Client: The site centres on a loop histidine, followed directly by an arginine and two lysines, in an N-acetyltransferase from Enterobacterales.

The target sequence is: MVEEVIFPQEKQQILDEINGWLTTVYPYKKSPAYLCDPIDRASNFFRIDTHRKKFSIYLRFGKTWASSQNKSIVIAKIRFEKERSGHGSTLLNLLAVIAQEYNYETIAIESVNDNSRNFAFKFGFSEYQTDNDYIITTDKLATVLKKSHESTLTLG

The starting minibinder, of 75 residues, is: ELKLEIDEENEFYLYKDGRIIFSYEYEDEELKEFLEEQQKSKKLKYAILKFYEEYYDKFLTDKKLLAYFKKQVEQ

This is the structural model for those sequences.
């Protein structure tokens, strides 16, 4: 069995990193993201959700459809009020860093619409099983984002 | 231990054992008035917890949330 177990410290650390990023993008007083599942014990997956007017992000971590063998991250919902603001690419960079840090092999986008499909193509995701679900390895995404970052350096 | 926090920016947070387990930004005035009226209510805190545990609605709206909270508090 290759089912990986995720301990509470990892869940909390990932949540803190995502909230740290979210507050730099939208200066909310308090953490806009929360864990959808009880943190008090290890599990093979967890979820992070948001309910805000300027953005919607819903993420699943661990055992997902995107990999049967290894941990993965699935972007189940992504919306930013201002399109072309660069927030999608900085989210992907954050998730790639998290994925490398905690050994998530795969990152995916599910239930795409035209905008998120174009976003997936832009960053090198490939169609997986259905034309609505897209996947990329963490290593490939990190490579794609490194090339993009070298071309468009901004203050972070 | 459950703690409900409502702030001036129309956001509420449910804490369980010191950790935020649910937060929501609302615009609806009826929901705002309900939350302010019920902010000390034990029933409201448990209604929010029950909603969180069910993971009720991916496309949640203020009106759906208000309807759910009213139903649970009035039981």
């Amino acid at each position: 069995m290759v089912e990986e177990v995720i301990f509470p410290q990892e869940k909390q650390q990932i949540l803190d990193e995502i909230n740290g990023w979210l507050t730099t993008v939208y200066p909310y007083k308090k953490s806009p993201a929360y864990l959808c599942d009880p943190i008090d014990r290890a599990s093979n997956f967890f979820r992070i959700d948001t309910h805000r007017k300027k953005f919607s992000i819903y993420l699943r971590f661990g055992k997902t459809w995107a990999s049967s063998q290894n941990k993965s991250i699935v972007i189940a919902k992504i919306r930013f009020e201002k399109e072309r603001s660069g927030h999608g690419s900085t989210l992907l960079n954050l998730l790639a860093v998290i994925a490398q840090e905690y050994n998530y092999e795969t990152i995916a986008i599910e239930s795409v619409n035209d905008n998120s499909r174009n976003f997936a193509f832009k960053f090198g995701f490939s169609e997986y099983q259905t034309d609505n679900d897209y996947i990329i390895t963490t290593d490939k995404l990190a490579t794609v984002l490194k090339k993009s970052h070298e071309s468009t350096l901004t203050l972070g | 231990e459950l703690k409900l926090e409502i702030d001036e920016e129309n956001e509420f947070y449910l804490y369980k054992d010191g950790r935020i387990i649910f937060s929501y930004e609302y615009e609806d005035e009826e929901l705002k008035e309900f939350l302010e009226e019920q902010q000390k209510s034990k029933k409201l805190k448990y209604a929010i917890l029950k909603f969180y545990e069910e993971y009720y609605d991916k496309f949640l709206t203020d009106k759906k949330l208000l309807a759910y909270f009213k139903k649970q508090v009035e039981q």

Consultant: That histidine is the target's H51, and the binder's third strand runs alongside it. Every structure and outcome here is computed, so each is plausible but unconfirmed by measurement.

Client: The first trial is S23I. Binder S23, on that strand, hydrogen-bonds to target R52. I'm curious whether the target is predicted to be held more firmly than by the parent, meaning the best design so far.

Consultant: No, less firmly, and the variant has no reliable pose. Isoleucine lacks the hydroxyl and adds bulk where a small polar residue probably fits best.

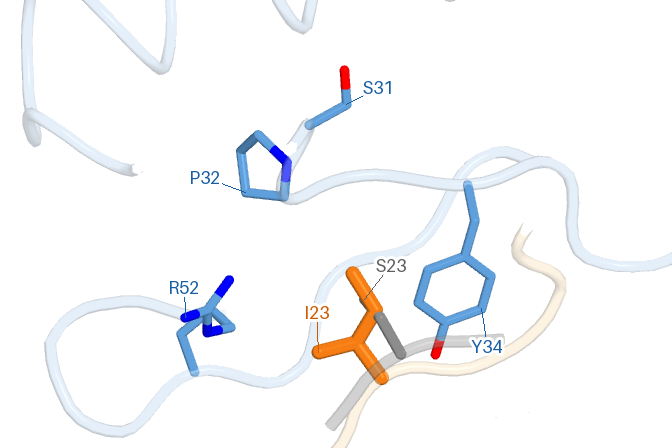
S23I near target S31, Y34 and R52, with the old side chain gray, the new one orange and target residues blue. Each close-up shows one of several predicted models, with close polar atoms joined by dashes; the text counts only contacts that most of the models share.

Client: E5, on the binder's first strand, forms a salt bridge with target K30. Is E5H predicted to be the better binder?

Consultant: No, predicted worse, with its placement uncertain. Histidine is mostly neutral, so it likely makes a poorer partner for lysine.

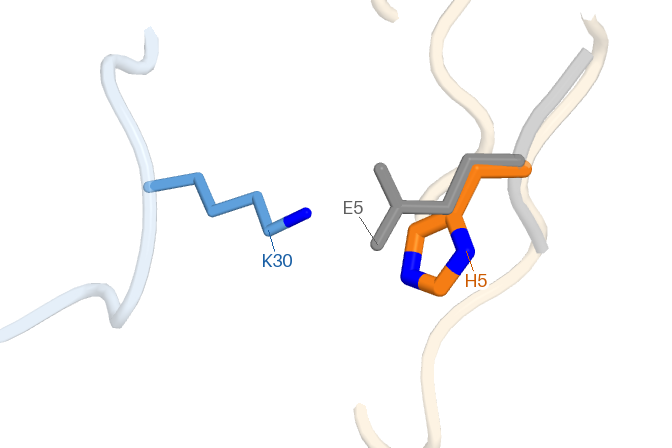
E5H laid onto the parent's pose, with target K30.

Client: Binder F22, on the third strand, rests against target Y34 and H51. Does F22Q compromise predicted binding?

Consultant: Yes, severely, and no dependable pose emerges. Flexible, polar glutamine presumably cannot replace the flat face that phenylalanine offers those two rings.

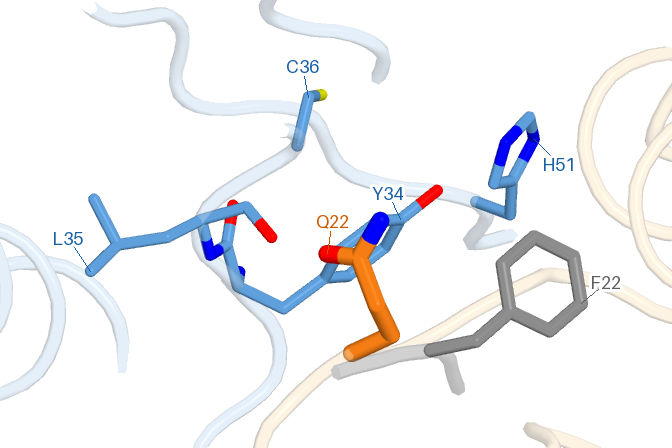
F22Q laid onto the parent's pose, with target Y34 and H51.

Client: Binder R19, earlier in that strand, lies against target I39. Tell me what R19F does to predicted affinity.

Consultant: It lowers it and leaves the pose unresolved. Phenylalanine might seem suited to isoleucine, but arginine's reach or polar tip may matter more.

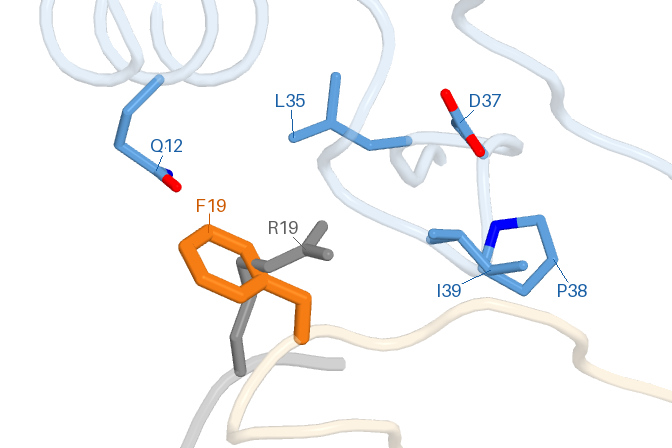
R19F with target Q12, D37 and I39.

Client: Back to binder S23 and its hydrogen bond to target R52. Determine whether S23W retains, exceeds or falls short of the parent's binding.

Consultant: It is predicted to fall far short, without a settled pose. Both replacements remove the hydroxyl and the larger fares worse, which suggests limited room.

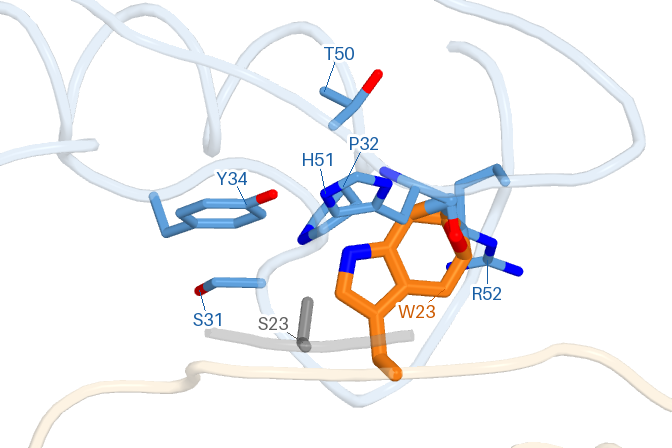
S23W with target Y34, H51 and R52.

Client: E11, on the binder's second strand, touches target Y28 and forms a salt bridge with target R52. I'd appreciate your insight on whether E11M holds the target more firmly.

Consultant: No, less firmly in the prediction, and its contacts are uncertain. Long, flexible methionine may give up the charge pairing without fitting well enough to compensate.

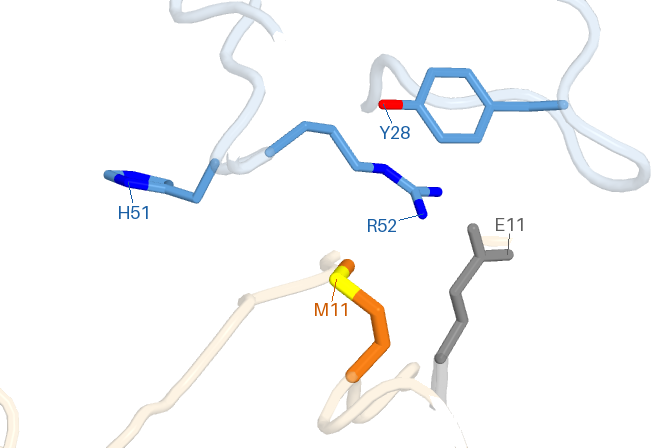
E11M with target Y28, H51 and R52.

Client: Binder I20, on the third strand, only grazes target S31 and Y34. Is I20Q predicted to be the better binder?

Consultant: Yes, predicted better, so it becomes the parent. Q20 hydrogen-bonds to the backbone of target S31 and lies against Y34, so its amide seems to suit this loop. Elsewhere, binder Y13 gains a hydrogen bond to target R52, and binder R19 gains one to target Q12.

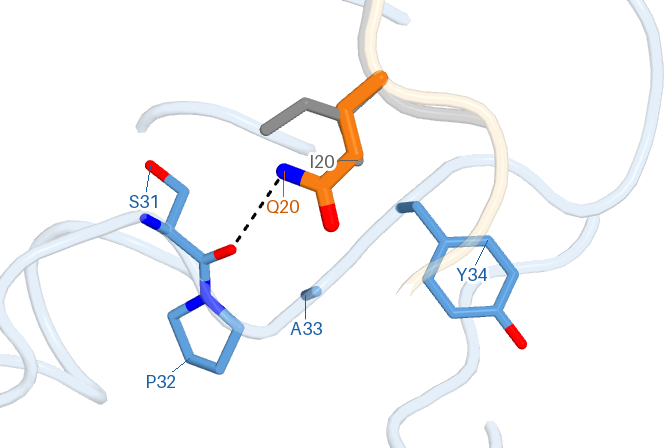
I20Q with target S31, P32, A33 and Y34.

Client: Binder E27, in the loop after the third strand, contacts target K53. Does E27Y compromise binding relative to the new parent?

Consultant: Yes, the predicted loss is large, with no trustworthy pose. An acid probably suits this basic stretch better than a bulky neutral ring.

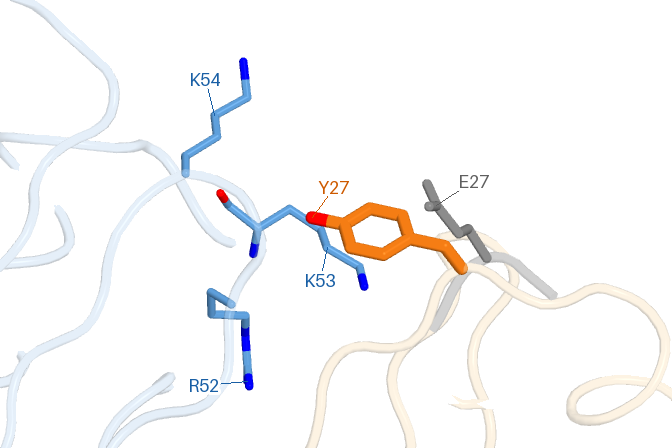
E27Y laid onto the parent's pose, with target R52, K53 and K54.

Client: Binder R19 now bonds to target Q12 as well as touching I39. Tell me what R19E does to affinity.

Consultant: It sharply lowers predicted affinity, and the placement is unclear. Reversing the charge costs more than removing it did in the earlier parent, hinting that a long, positive side chain is preferred.

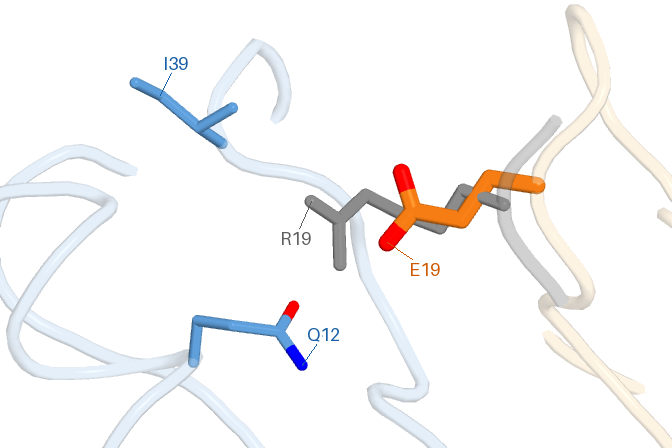
R19E with target Q12 and I39.

Client: Binder Q20 engages the target's S31 backbone and Y34. Determine whether Q20W retains, exceeds or falls short of the parent's binding.

Consultant: Its computed binding falls far short, with no clear pose. Tryptophan removes the amide and may crowd the loop.

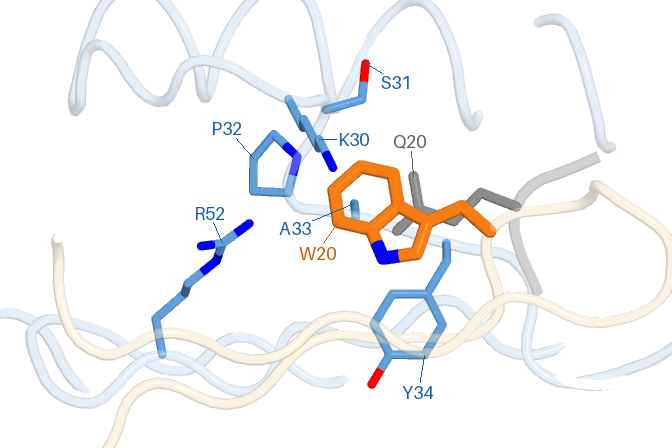
Q20W with target S31, Y34 and R52.

Client: Binder E25, on the third strand, pairs backbone to backbone with target H51, touches R52 and K53, and hydrogen-bonds to the K53 backbone. I'm curious whether E25A holds the target more firmly.

Consultant: No, the predicted hold is far weaker, and the pose is undetermined. Alanine can still make backbone bonds, so the loss probably reflects glutamate's reach and charge.

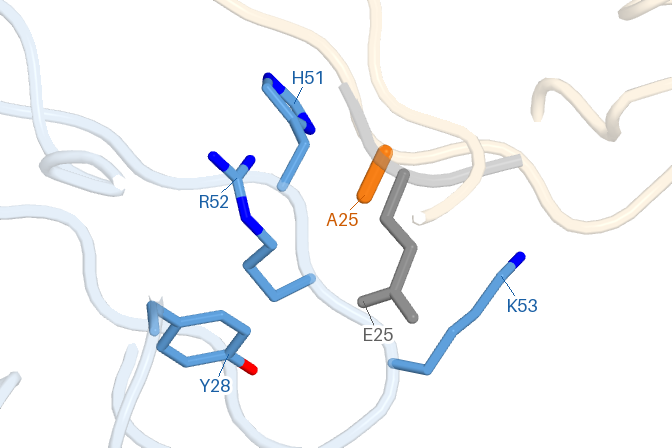
E25A laid onto the parent's pose, with target Y28, H51, R52 and K53.

Client: Binder I21, on the same strand, just brushes target Y34 and L35. Is I21Q predicted to be the better binder?

Consultant: No, predicted far worse, with no reliable placement. Such faint contacts don't explain that. Isoleucine favors strands and may support the binder's own fold.

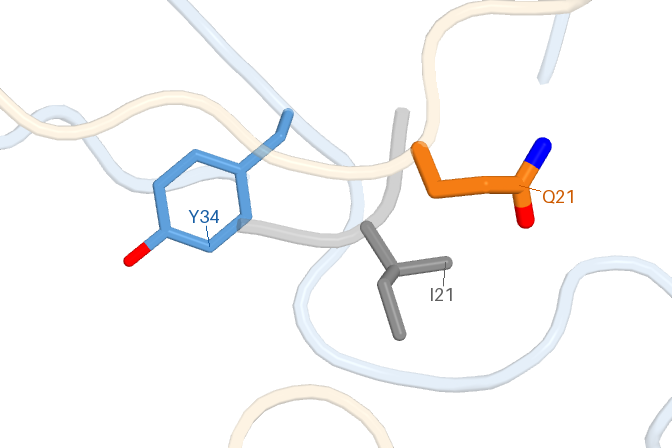
I21Q with target Y34.

Client: Returning to binder Q20, against target S31 and Y34, does Q20M compromise predicted binding?

Consultant: Yes, greatly, and the pose is in doubt. Methionine is about glutamine's size but lacks its amide. Since isoleucine and tryptophan also trail glutamine, the bond to the target's backbone is the likely advantage.

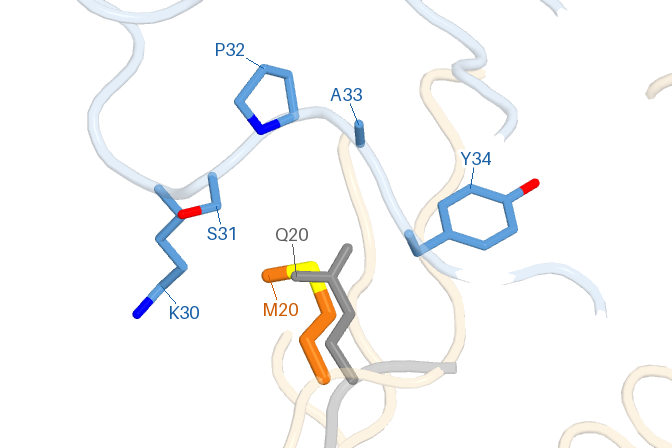
Q20M with target S31, P32 and Y34.

Client: In this parent, binder E11 keeps its salt bridge to target R52. Tell me what E11V does to affinity.

Consultant: It raises predicted affinity greatly, and the parent now carries both I20Q and E11V. V11 sits against target R52. Binder E9 gains a hydrogen bond to the target's K29 backbone and binder E25 gains contact with target Y28, while binder Y13 loses its bond to R52. Compact, branched valine may steady the strand as methionine could not, although methionine was tried in a different parent.

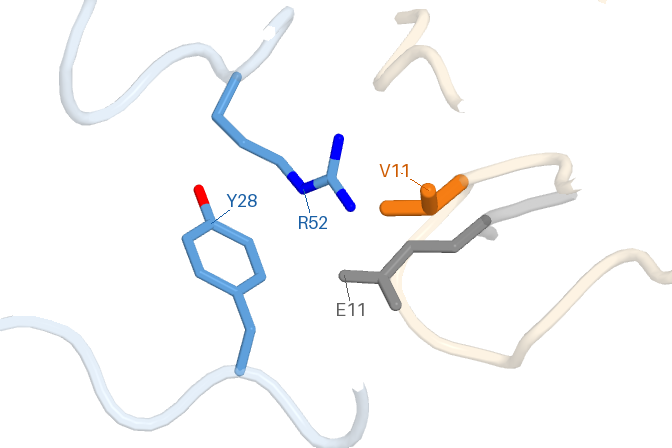
E11V with target Y28 and R52.

Client: D57, in a binder loop, hydrogen-bonds to target Y58. Determine whether D57G retains, exceeds or falls short of this parent's binding.

Consultant: It roughly retains it in the prediction, so the parent stays. The Y58 bond goes, but the backbones of binder G57 and K58 bond to target K77, perhaps an even trade.

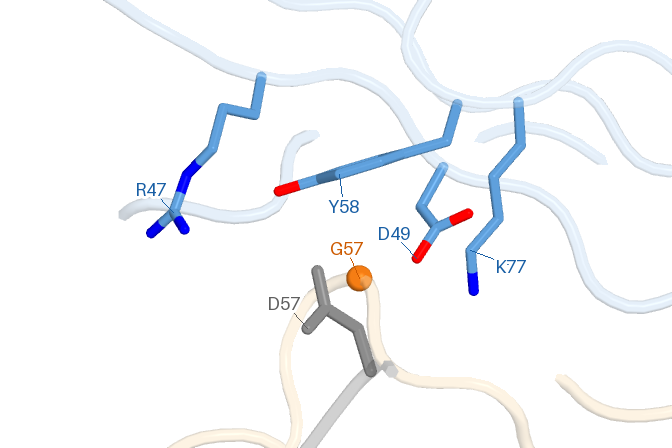
D57G with target R47, Y58 and K77.

Client: Binder F22 still rests on target Y34 and H51. I'd value your view on whether F22Y holds the target more firmly.

Consultant: No, less firmly as modelled. Tyrosine touches both rings too, but binder D57 loses its bond to target Y58. The added hydroxyl may shift the fit or be costly to bury.

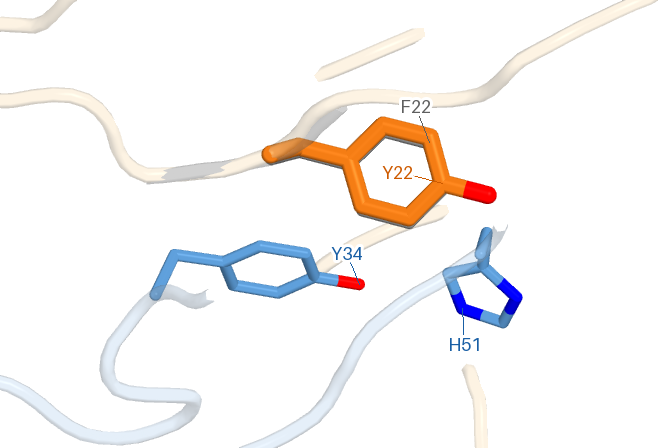
F22Y with target Y34 and H51.

Client: Binder Y13, on the second strand, lies against target K30. Is Y13I predicted to be the better binder?

Consultant: No, predicted comparable, and it is not carried forward. Isoleucine also contacts K30, suggesting that a nonpolar surface is enough.

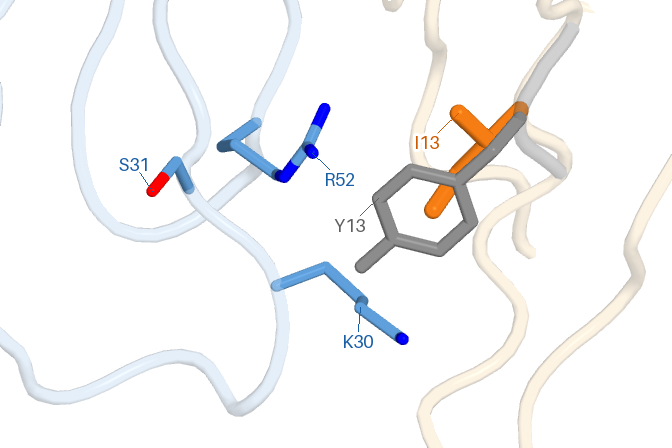
Y13I with target K30, S31 and R52.

Client: Binder Y15, further along that strand, scarcely reaches target K30. Does Y15W compromise predicted binding?

Consultant: No, it about matches the parent, which stays. Tryptophan also only skims K30, so this position seems peripheral. Binder K58 gains a backbone bond to target K77, without evident benefit.

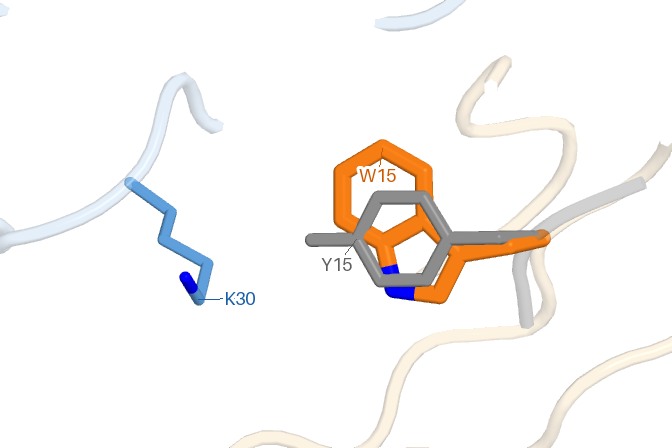
Y15W with target K30.

Client: D62, on the binder's third helix, forms a salt bridge with target K53. Tell me what D62E does to affinity.

Consultant: It lowers predicted affinity. The salt bridge survives, but binder D57 loses its bond to target Y58, and binder L60 leaves target H51. The extra methylene may displace this part of the binder.

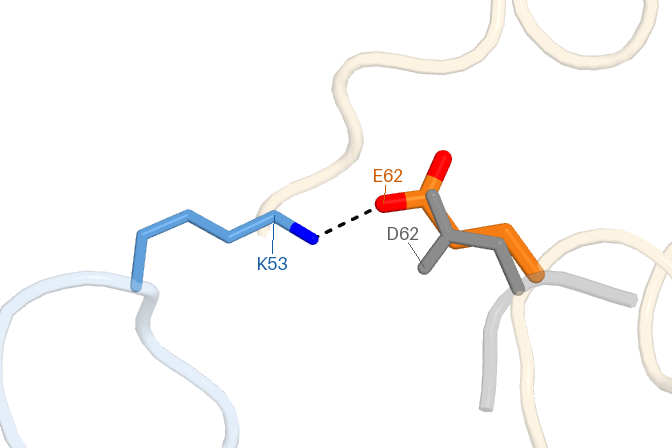
D62E with target K53.

Client: Which design is best overall?

Consultant: The one with the mutations I20Q and E11V. It is predicted to bind far better than the start, and its interface is modelled with confidence.

Its sequence is: ELKLEIDEENVFYLYKDGRQIFSYEYEDEELKEFLEEQQKSKKLKYAILKFYEEYYDKFLTDKKLLAYFKKQVEQ

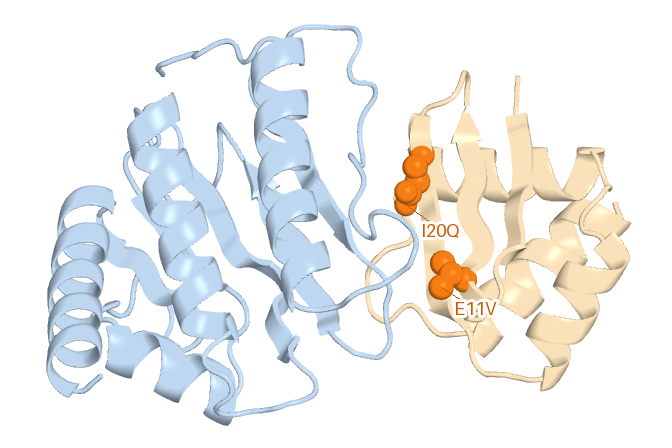
The final complex, with the target pale blue, the binder pale orange and the side chains changed by I20Q and E11V as orange spheres.

Client: What does this target want from a binder?

Consultant: The predictions favor a strand laid against target Y34 and H51 through K53. On the binder, that means glutamine at 20 to reach the target's S31 backbone, phenylalanine at 22 for the two rings, small polar serine at 23 for R52, and glutamate at 25. Binder I21 and R19 are worth keeping too, though neither makes a clear contact in the final complex.

Around that strand, they favor acids facing the target's lysines: binder E5 for K30, and binder E27 and the short D62 for K53. Charge pairing has its limits, since valine is favored at binder position 11 beside target R52. Binder positions 13, 15 and 57 each tolerate the one mutation tried. The changes to avoid on the binder are bulk at 23, nonpolar residues at 20, added polarity at 21 or 22, an acid at 19, and loss of the acids at 5, 25 and 27.